# Reviewing a nanobody against the Spiribacter ArsR repressor

The target is ArsR, a DNA-binding transcriptional repressor from Spiribacter, and the sequence used may cover just one domain.

Target sequence: MGAEASALAVTLRGAEFHRIISDEGRLKMLTSLHEAGELDAEELAAALALEITETRRSLGELTASGLLAERRERFRIHYRLADGLPAWVTIALGAARH

The binder is a 124-residue nanobody (VHH), numbered sequentially along its chain rather than by an antibody scheme.

Starting design: QVQLQESGGGLEQAGDSLRLSCAASGLTLSKHGMGWFRQAPGKEREFVAYIFSIGGGTYYTNSVKGRFTISRDNAKNTVYLQMNSLKPEDTAVYYCARKSRRRSFRDEEYYDYWGQGTQVTVSS

Predicted starting complex, target first:
């Protein structure tokens, strides 16, 4: 991934971010991770009262979009908001917690 | 001025139930995750339960799953821990705390306000 692709991804993230958070499930996952820092799929599924398969799929989609980072630990994947997200993203997530 | 105050601790027998309360004064709990921790004699303080600020989601350490329930009443600015099927191993000072940092809720380092603690003793 070149520097130009990274710059375009940052520029486009504003519009893409709004499209992503139009889905309540994904928004709740993002706000939960914003509050808790790092969670695995089981913790998120419990917090959101969702099926584990749906939760894993959504986390994969959010990771692929660049909003989440993974940390692998043996048989678990832990998710957190990606490093380097613009401050307005984290502020918006704080404001959207309701 | 600003404080969390636990109450409801006491001496119980194994199998009994007990409800702890954590009331806040001088600060608002409704926009924060809240946790319960406990410290048994001679041991380090350990995580017990967490309630998210959004959606009412909850999480428990394995030893209390199915027996303990964390809840909140935002109108009363209060968090509760319902403890059923008490065991002697549950004997500890119980603390409530307010989450302040966007880090693991299991790690006490990321909580900014703590109560004084309430003693729970469970005899066989």
């Amino acid at each position: 991934m070149g520097a130009e692709a990274s710059a375009l991804a940052v520029t486009l993230r504003g519009a893409e971010f709004h499209r992503i958070i139009s889905d309540e499930g994904r928004l709740k996952m993002l706000t939960s991770l914003h509050e808790a820092g790092e969670l695995d799929a089981e913790e998120l599924a419990a917090a959101l009262a969702l099926e584990i398969t749906e939760t894993r799929r959504s986390l994969g989609e959010l990771t692929a979009s660049g909003l989440l980072a993974e940390r692998r630990e043996r048989f678990r994947i832990h998710y957190r908001l990606a490093d380097g997200l613009p401050a307005w993203v984290t502020i918006a997530l704080g404001a959207a917690r309701h | 001025q600003v404080q969390l105050q636990e109450s409801g601790g006491g001496l119980e027998q194994a199998g009994d139930s007990l409800r702890l309360s954590c009331a806040a004064s001088g600060l608002t709990l409704s926009k924060h995750g809240m946790g319960w921790f406990r410290q048994a004699p001679g041991k380090e303080r350990e995580f017990v339960a967490y309630i998210f600020s959004i959606g009412g989601g909850t999480y428990y350490t394995n030893s209390v799953k199915g027996r303990f329930t964390i809840s909140r009443d935002n109108a009363k600015n209060t968090v509760y821990l319902q403890m059923n099927s008490l065991k002697p191993e549950d004997t500890a000072v119980y603390y409530c705390a307010r989450k302040s940092r966007r880090r693991s809720f299991r790690d006490e380092e990321y909580y900014d306000y703590w109560g004084q603690g309430t003693q729970v003793t469970v005899s066989s």

The site centers on two helical stretches of the target, one carrying H34, E35 and A36 and the other E43 and A47, joined by a loop containing E38, L39 and D40. It mixes acidic side chains with small nonpolar patches, and the nanobody approaches it mainly through CDR2 and CDR3.

All structures here are computer models, and every effect on binding is predicted from them, not measured. Each candidate is made from, and compared with, the best design so far, called the parent.

## CDR3 beside the target's acidic loop

With F105→I, the binder likely ranks far above the parent in affinity. F105, in CDR3, packs against target A36 and L39, whereas isoleucine keeps L39 and reaches E43. Binder R103 also gains a backbone-to-backbone hydrogen bond with target E38, and binder R106 a salt bridge with target D40. The smaller, branched side chain may let CDR3 settle closer to the acidic loop. This candidate becomes the parent.

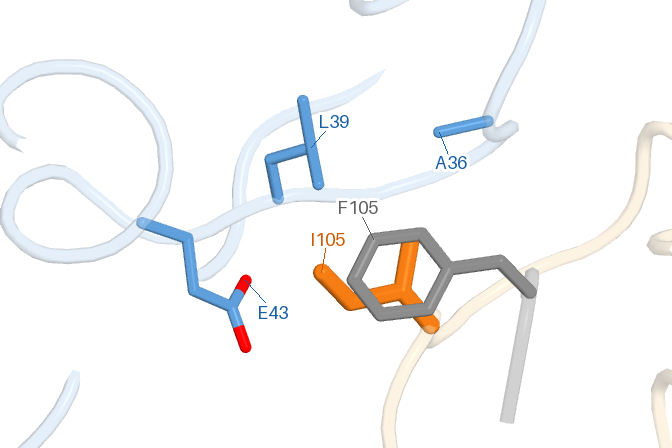
F105→I beside target A36, L39 and E43, with the old side chain gray, the new one orange and target residues blue. The close-ups each come from a single predicted structure, whose polar contacts are dashed; the text follows the consensus of the predictions, so the two can differ.

## CDR1 and CDR2 along the target helices

Against the parent, the G33→S variant ties on predicted affinity. The CDR1 glycine already hydrogen-bonds to target E35 through its backbone, and serine bonds to the same residue. Binder F52 meanwhile trades packing on target L39 for A36. These look like even exchanges, and G33 stays.

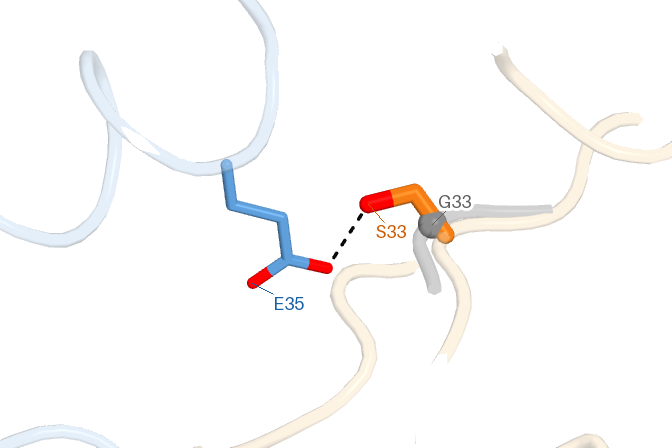
G33→S beside target E35.

Compared with the parent, the binder carrying T58→V shows essentially no change in computed affinity. Threonine and valine are similar in shape, and at this CDR2 position both only graze target A46 and A47. The hydroxyl appears to contribute little, and the parent is kept.

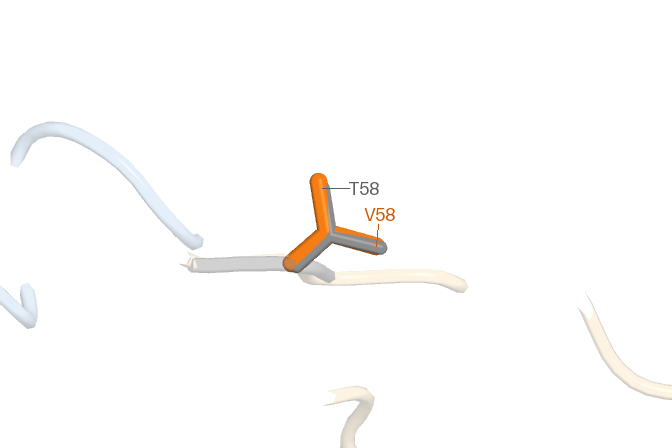
T58→V, with no target residue near enough to be drawn.

Introduced into the parent, S53→L produces a predicted loss in binding. This CDR2 serine hydrogen-bonds to target E35 through both backbone and side chain. Leucine keeps the backbone bond but can only rest against the glutamate. A carboxylate is probably better served by a hydroxyl than by a hydrocarbon, so S53 remains.

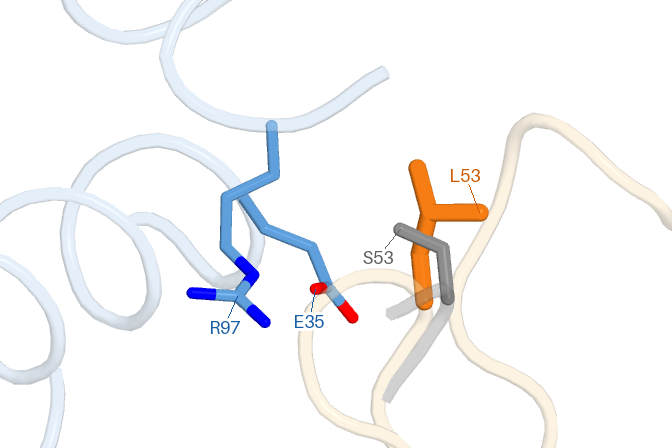
S53→L with target E35 and R97.

With G55→F, the binder is expected to bind more strongly than the parent. The CDR2 glycine makes no consistent contact, while phenylalanine packs against target K28, and neighboring binder I54 gains packing on target T31. Lysine's long aliphatic stem can support a ring, so the gain plausibly comes from covering more of this helix. The new parent carries G55→F/F105→I.

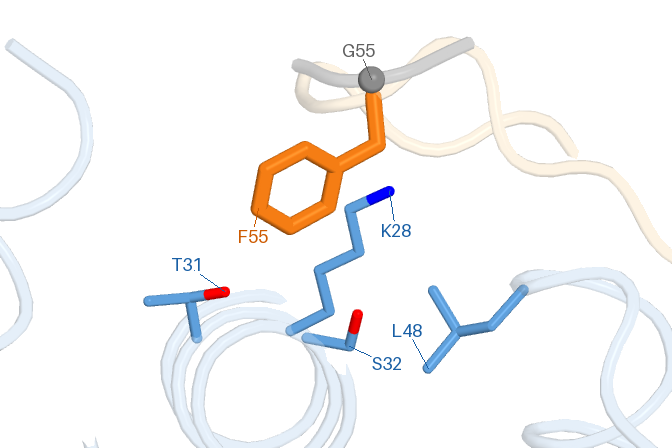
G55→F with target K28, T31, S32 and L48.

## The center of the site and its margins

The R101→N variant ties with the parent on modelled affinity. In CDR3, R101 only brushes the target from H34 to G37, and asparagine makes similarly light contact from E35 to G37. Arginine's length and charge seem dispensable here, but the change is not carried forward.

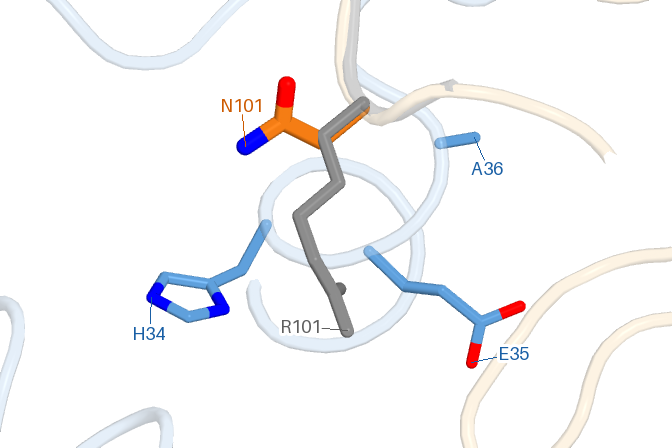
R101→N near target H34, E35 and A36.

The binder carrying Y50→H/F52→I shows a large predicted loss of affinity. In this parent, Y50 has only marginal contact with target A36, while F52, also in CDR2, lies across target S32, E35, L39 and A47. The variant cannot be placed reliably on the target, so its contacts are unknown. Losing the central ring is a plausible cause, but the two changes are not separated. Both are dropped.

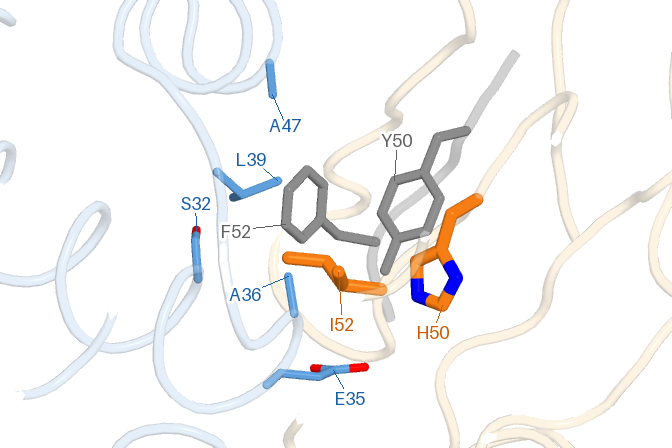
Y50→H/F52→I with target S32, E35, A36, L39 and A47.

K31→N produces no net change in predicted binding. The CDR1 lysine has no lasting contact, and asparagine merely skims target E35 and R97. The backbone hydrogen bond from binder G33 to target E35 disappears without evident cost. The parent stands.

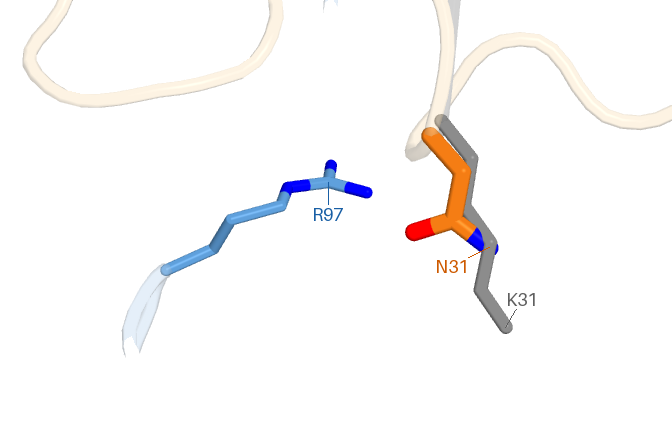
K31→N near target R97.

With R106→P, the binder likely falls far below the parent in affinity. This CDR3 arginine forms salt bridges with target D40 and E43, despite lying near the like-charged target R76. The proline variant has no dependable bound model. Proline removes the positive charge and restricts the backbone, and either could account for the result. R106 is retained.

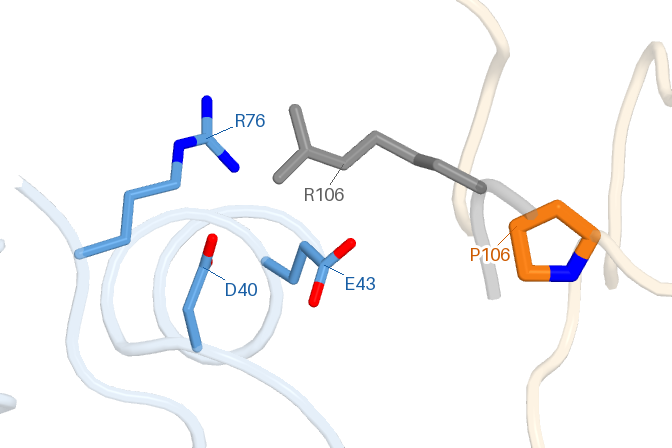
R106→P with target D40, E43 and R76.

Against the parent, F55→L/G57→A loses heavily on computed affinity. Leucine still packs on target K28, and alanine turns the glycine's faint contact with target A47 into packing. These contacts do not explain the loss. Leucine may cover the helix less well than a ring, or CDR2 may need glycine's flexibility at 57. Neither change is kept.

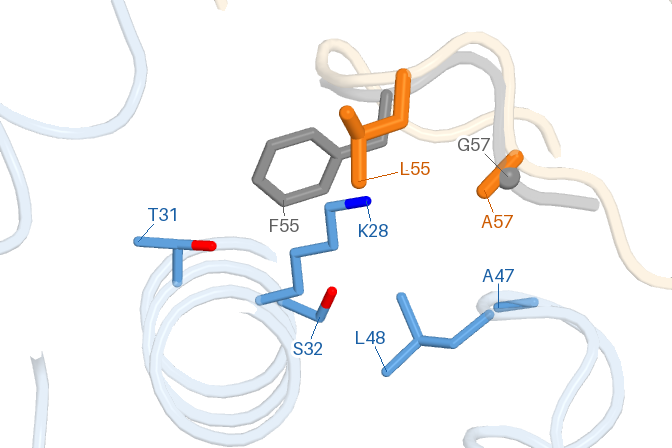
F55→L/G57→A with target K28, T31, S32, A47 and L48.

## CDR3 across target H34 to E38

Relative to the parent, R103→P/S104→I shows a large drop in predicted affinity. Binder R103 engages target E38 through a backbone-to-backbone hydrogen bond and a salt bridge. Proline, which lacks both an amide hydrogen and a charge, only packs against it. At binder 104, serine grazes target E38, and isoleucine adds only glancing contact with target A36 and R71. The lost polar bonds or a distorted loop could be responsible, though neither change is tested alone. The parent is unchanged.

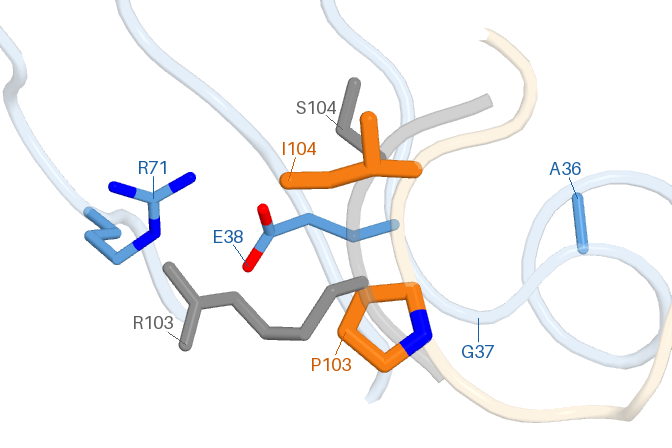
R103→P/S104→I with target A36, G37, E38 and R71.

Introduced into the parent, R101→L weakens modelled binding. Arginine's light contact with target H34 to G37 gives way to no consistent contact at all. Since asparagine is tolerated, the missing charge is an unlikely explanation. This position may instead prefer a polar side chain that stays near the target surface. R101 stays.

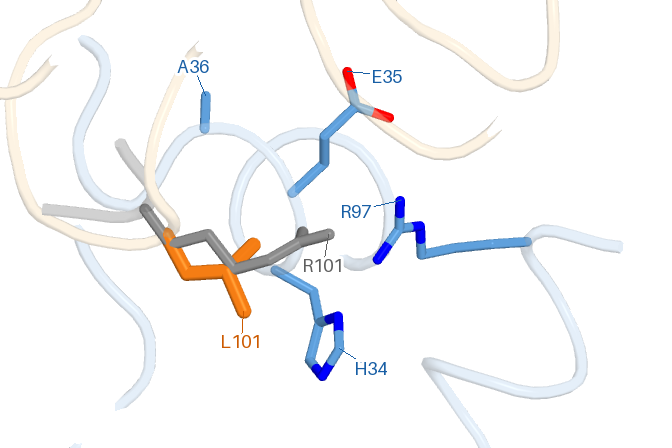
R101→L near target H34, E35, A36 and R97.

With K31→N/R103→G, the binder likely ranks above the parent in affinity. N31 behaves as before, skimming target E35 and R97 while binder G33 loses its backbone bond. Glycine at 103 gives up the salt bridge to target E38 but keeps the backbone hydrogen bond, and it removes a positive charge close to target R71.

Because K31→N alone is neutral in this same parent, R103→G is the probable source of the gain, perhaps by relieving repulsion or letting the loop relax. Both changes enter the new parent.

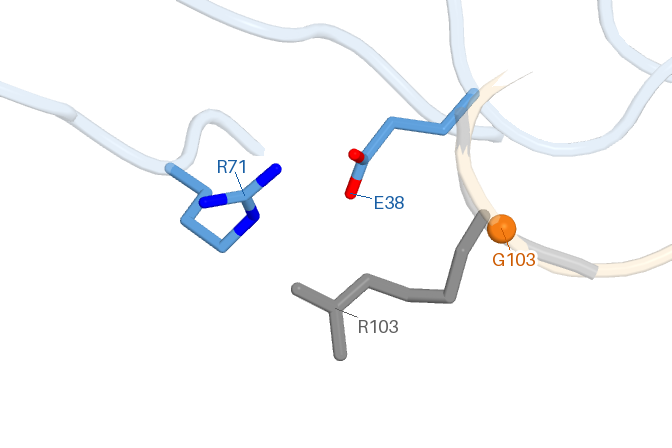
R103→G with target E38 and R71.

## CDR2 facing target A47, with neighboring CDR3 positions

The F52→N variant loses by a wide margin on predicted affinity. The binder's phenylalanine spans target S32, E35, L39 and A47, and with asparagine no reliable binding arrangement emerges. This single change isolates position 52 and suggests that a small polar group cannot replace the broad nonpolar ring. F52 is retained.

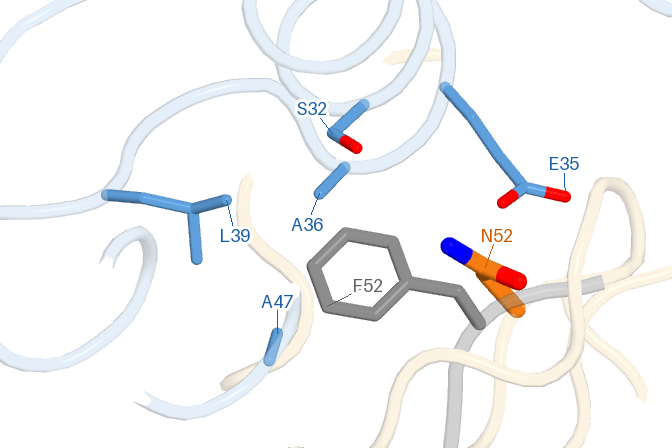
F52→N with target S32, E35, A36, L39 and A47.

Compared with the parent, the binder carrying F52→I/R101→T shows a large loss of computed affinity. Isoleucine only grazes target S32, E35 and A47 and no longer reaches L39. Threonine removes the positive charge that R101 now holds near target R97, and lightly contacts target H34 to G37.

Elsewhere in the binder, G33 regains its backbone bond to target E35 and Y50 packs on target A36, while S53 loses a hydrogen bond that the parent makes to target R97. Weaker packing at 52 fits the other results there, although T101 may contribute. Both changes are dropped.

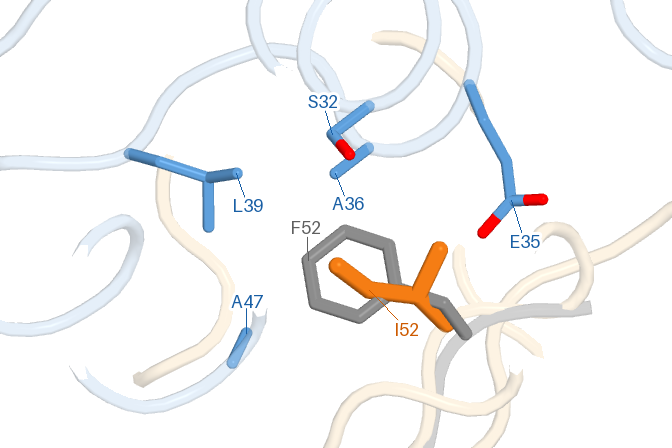
F52→I with target S32, E35, A36, L39 and A47.

G57→S/G103→Y produces a large loss in predicted binding. Serine improves on the glycine's marginal contact, packing on target A47 and hydrogen-bonding to its backbone. Tyrosine, however, loses the backbone bond to target E38 and only brushes target A36 to E38. A bulky ring may displace CDR3, or a side chain at 57 may strain CDR2, and this pair cannot distinguish the two. The parent is kept.

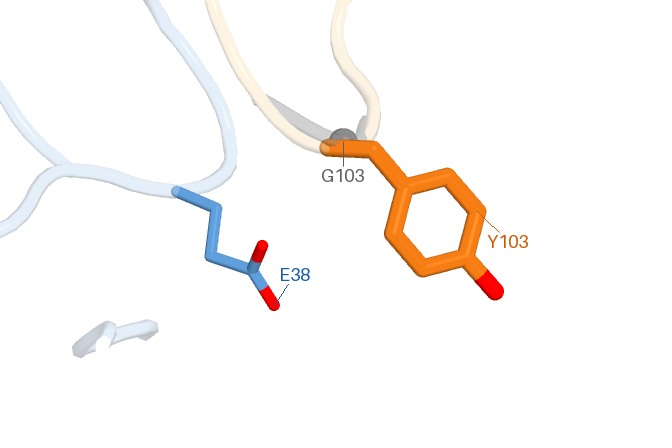
G103→Y beside target E38.

## What the target wants from a binder

The best design carries K31→N/G55→F/R103→G/F105→I. It is predicted to bind far better than the starting design, with a confidently modelled interface.

Final design: QVQLQESGGGLEQAGDSLRLSCAASGLTLSNHGMGWFRQAPGKEREFVAYIFSIFGGTYYTNSVKGRFTISRDNAKNTVYLQMNSLKPEDTAVYYCARKSRRGSIRDEEYYDYWGQGTQVTVSS

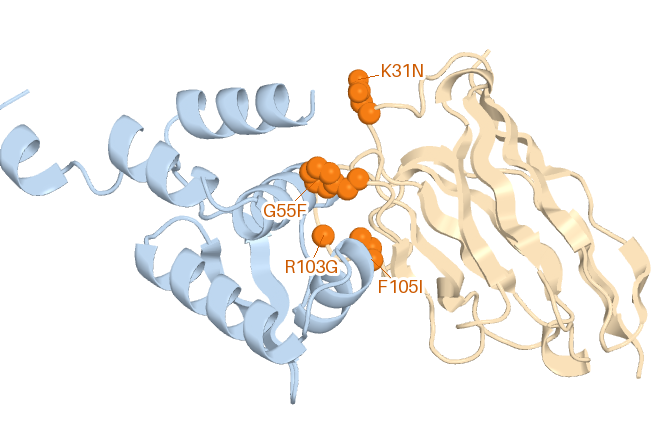
The final complex, with the target pale blue, the binder pale orange and side chains that differ from the start as orange spheres.

In the binder's CDR2, the predictions favor an aromatic ring at 52, spanning target S32, E35, L39 and A47, and another at 55, against target K28 and T31. Between them, position 53 suits a small polar side chain that can hydrogen-bond to target E35 and R97. Binder I54 packs on target T31 and R97, and binder Y59 on target E43 and A46, though neither is varied here.

In CDR3, they favor isoleucine over phenylalanine at 105, against target L39 and E43, and arginine at 106 to pair with target D40 and E43. Position 103 does best as glycine, where the backbone bond to target E38 appears to matter more than a salt bridge. Binder positions 31, 33, 58 and 101 each accept a modest substitution without predicted benefit.

The predictions argue against losing the ring at 52, placing leucine at 53 or 101, and placing proline at 106. Proline or tyrosine at 103 and any side chain at 57 also deserve caution, although they appear only in paired changes. Added contact is not enough by itself: both substitutions at 57 pack more closely on target A47, yet both belong to candidates predicted to bind far worse.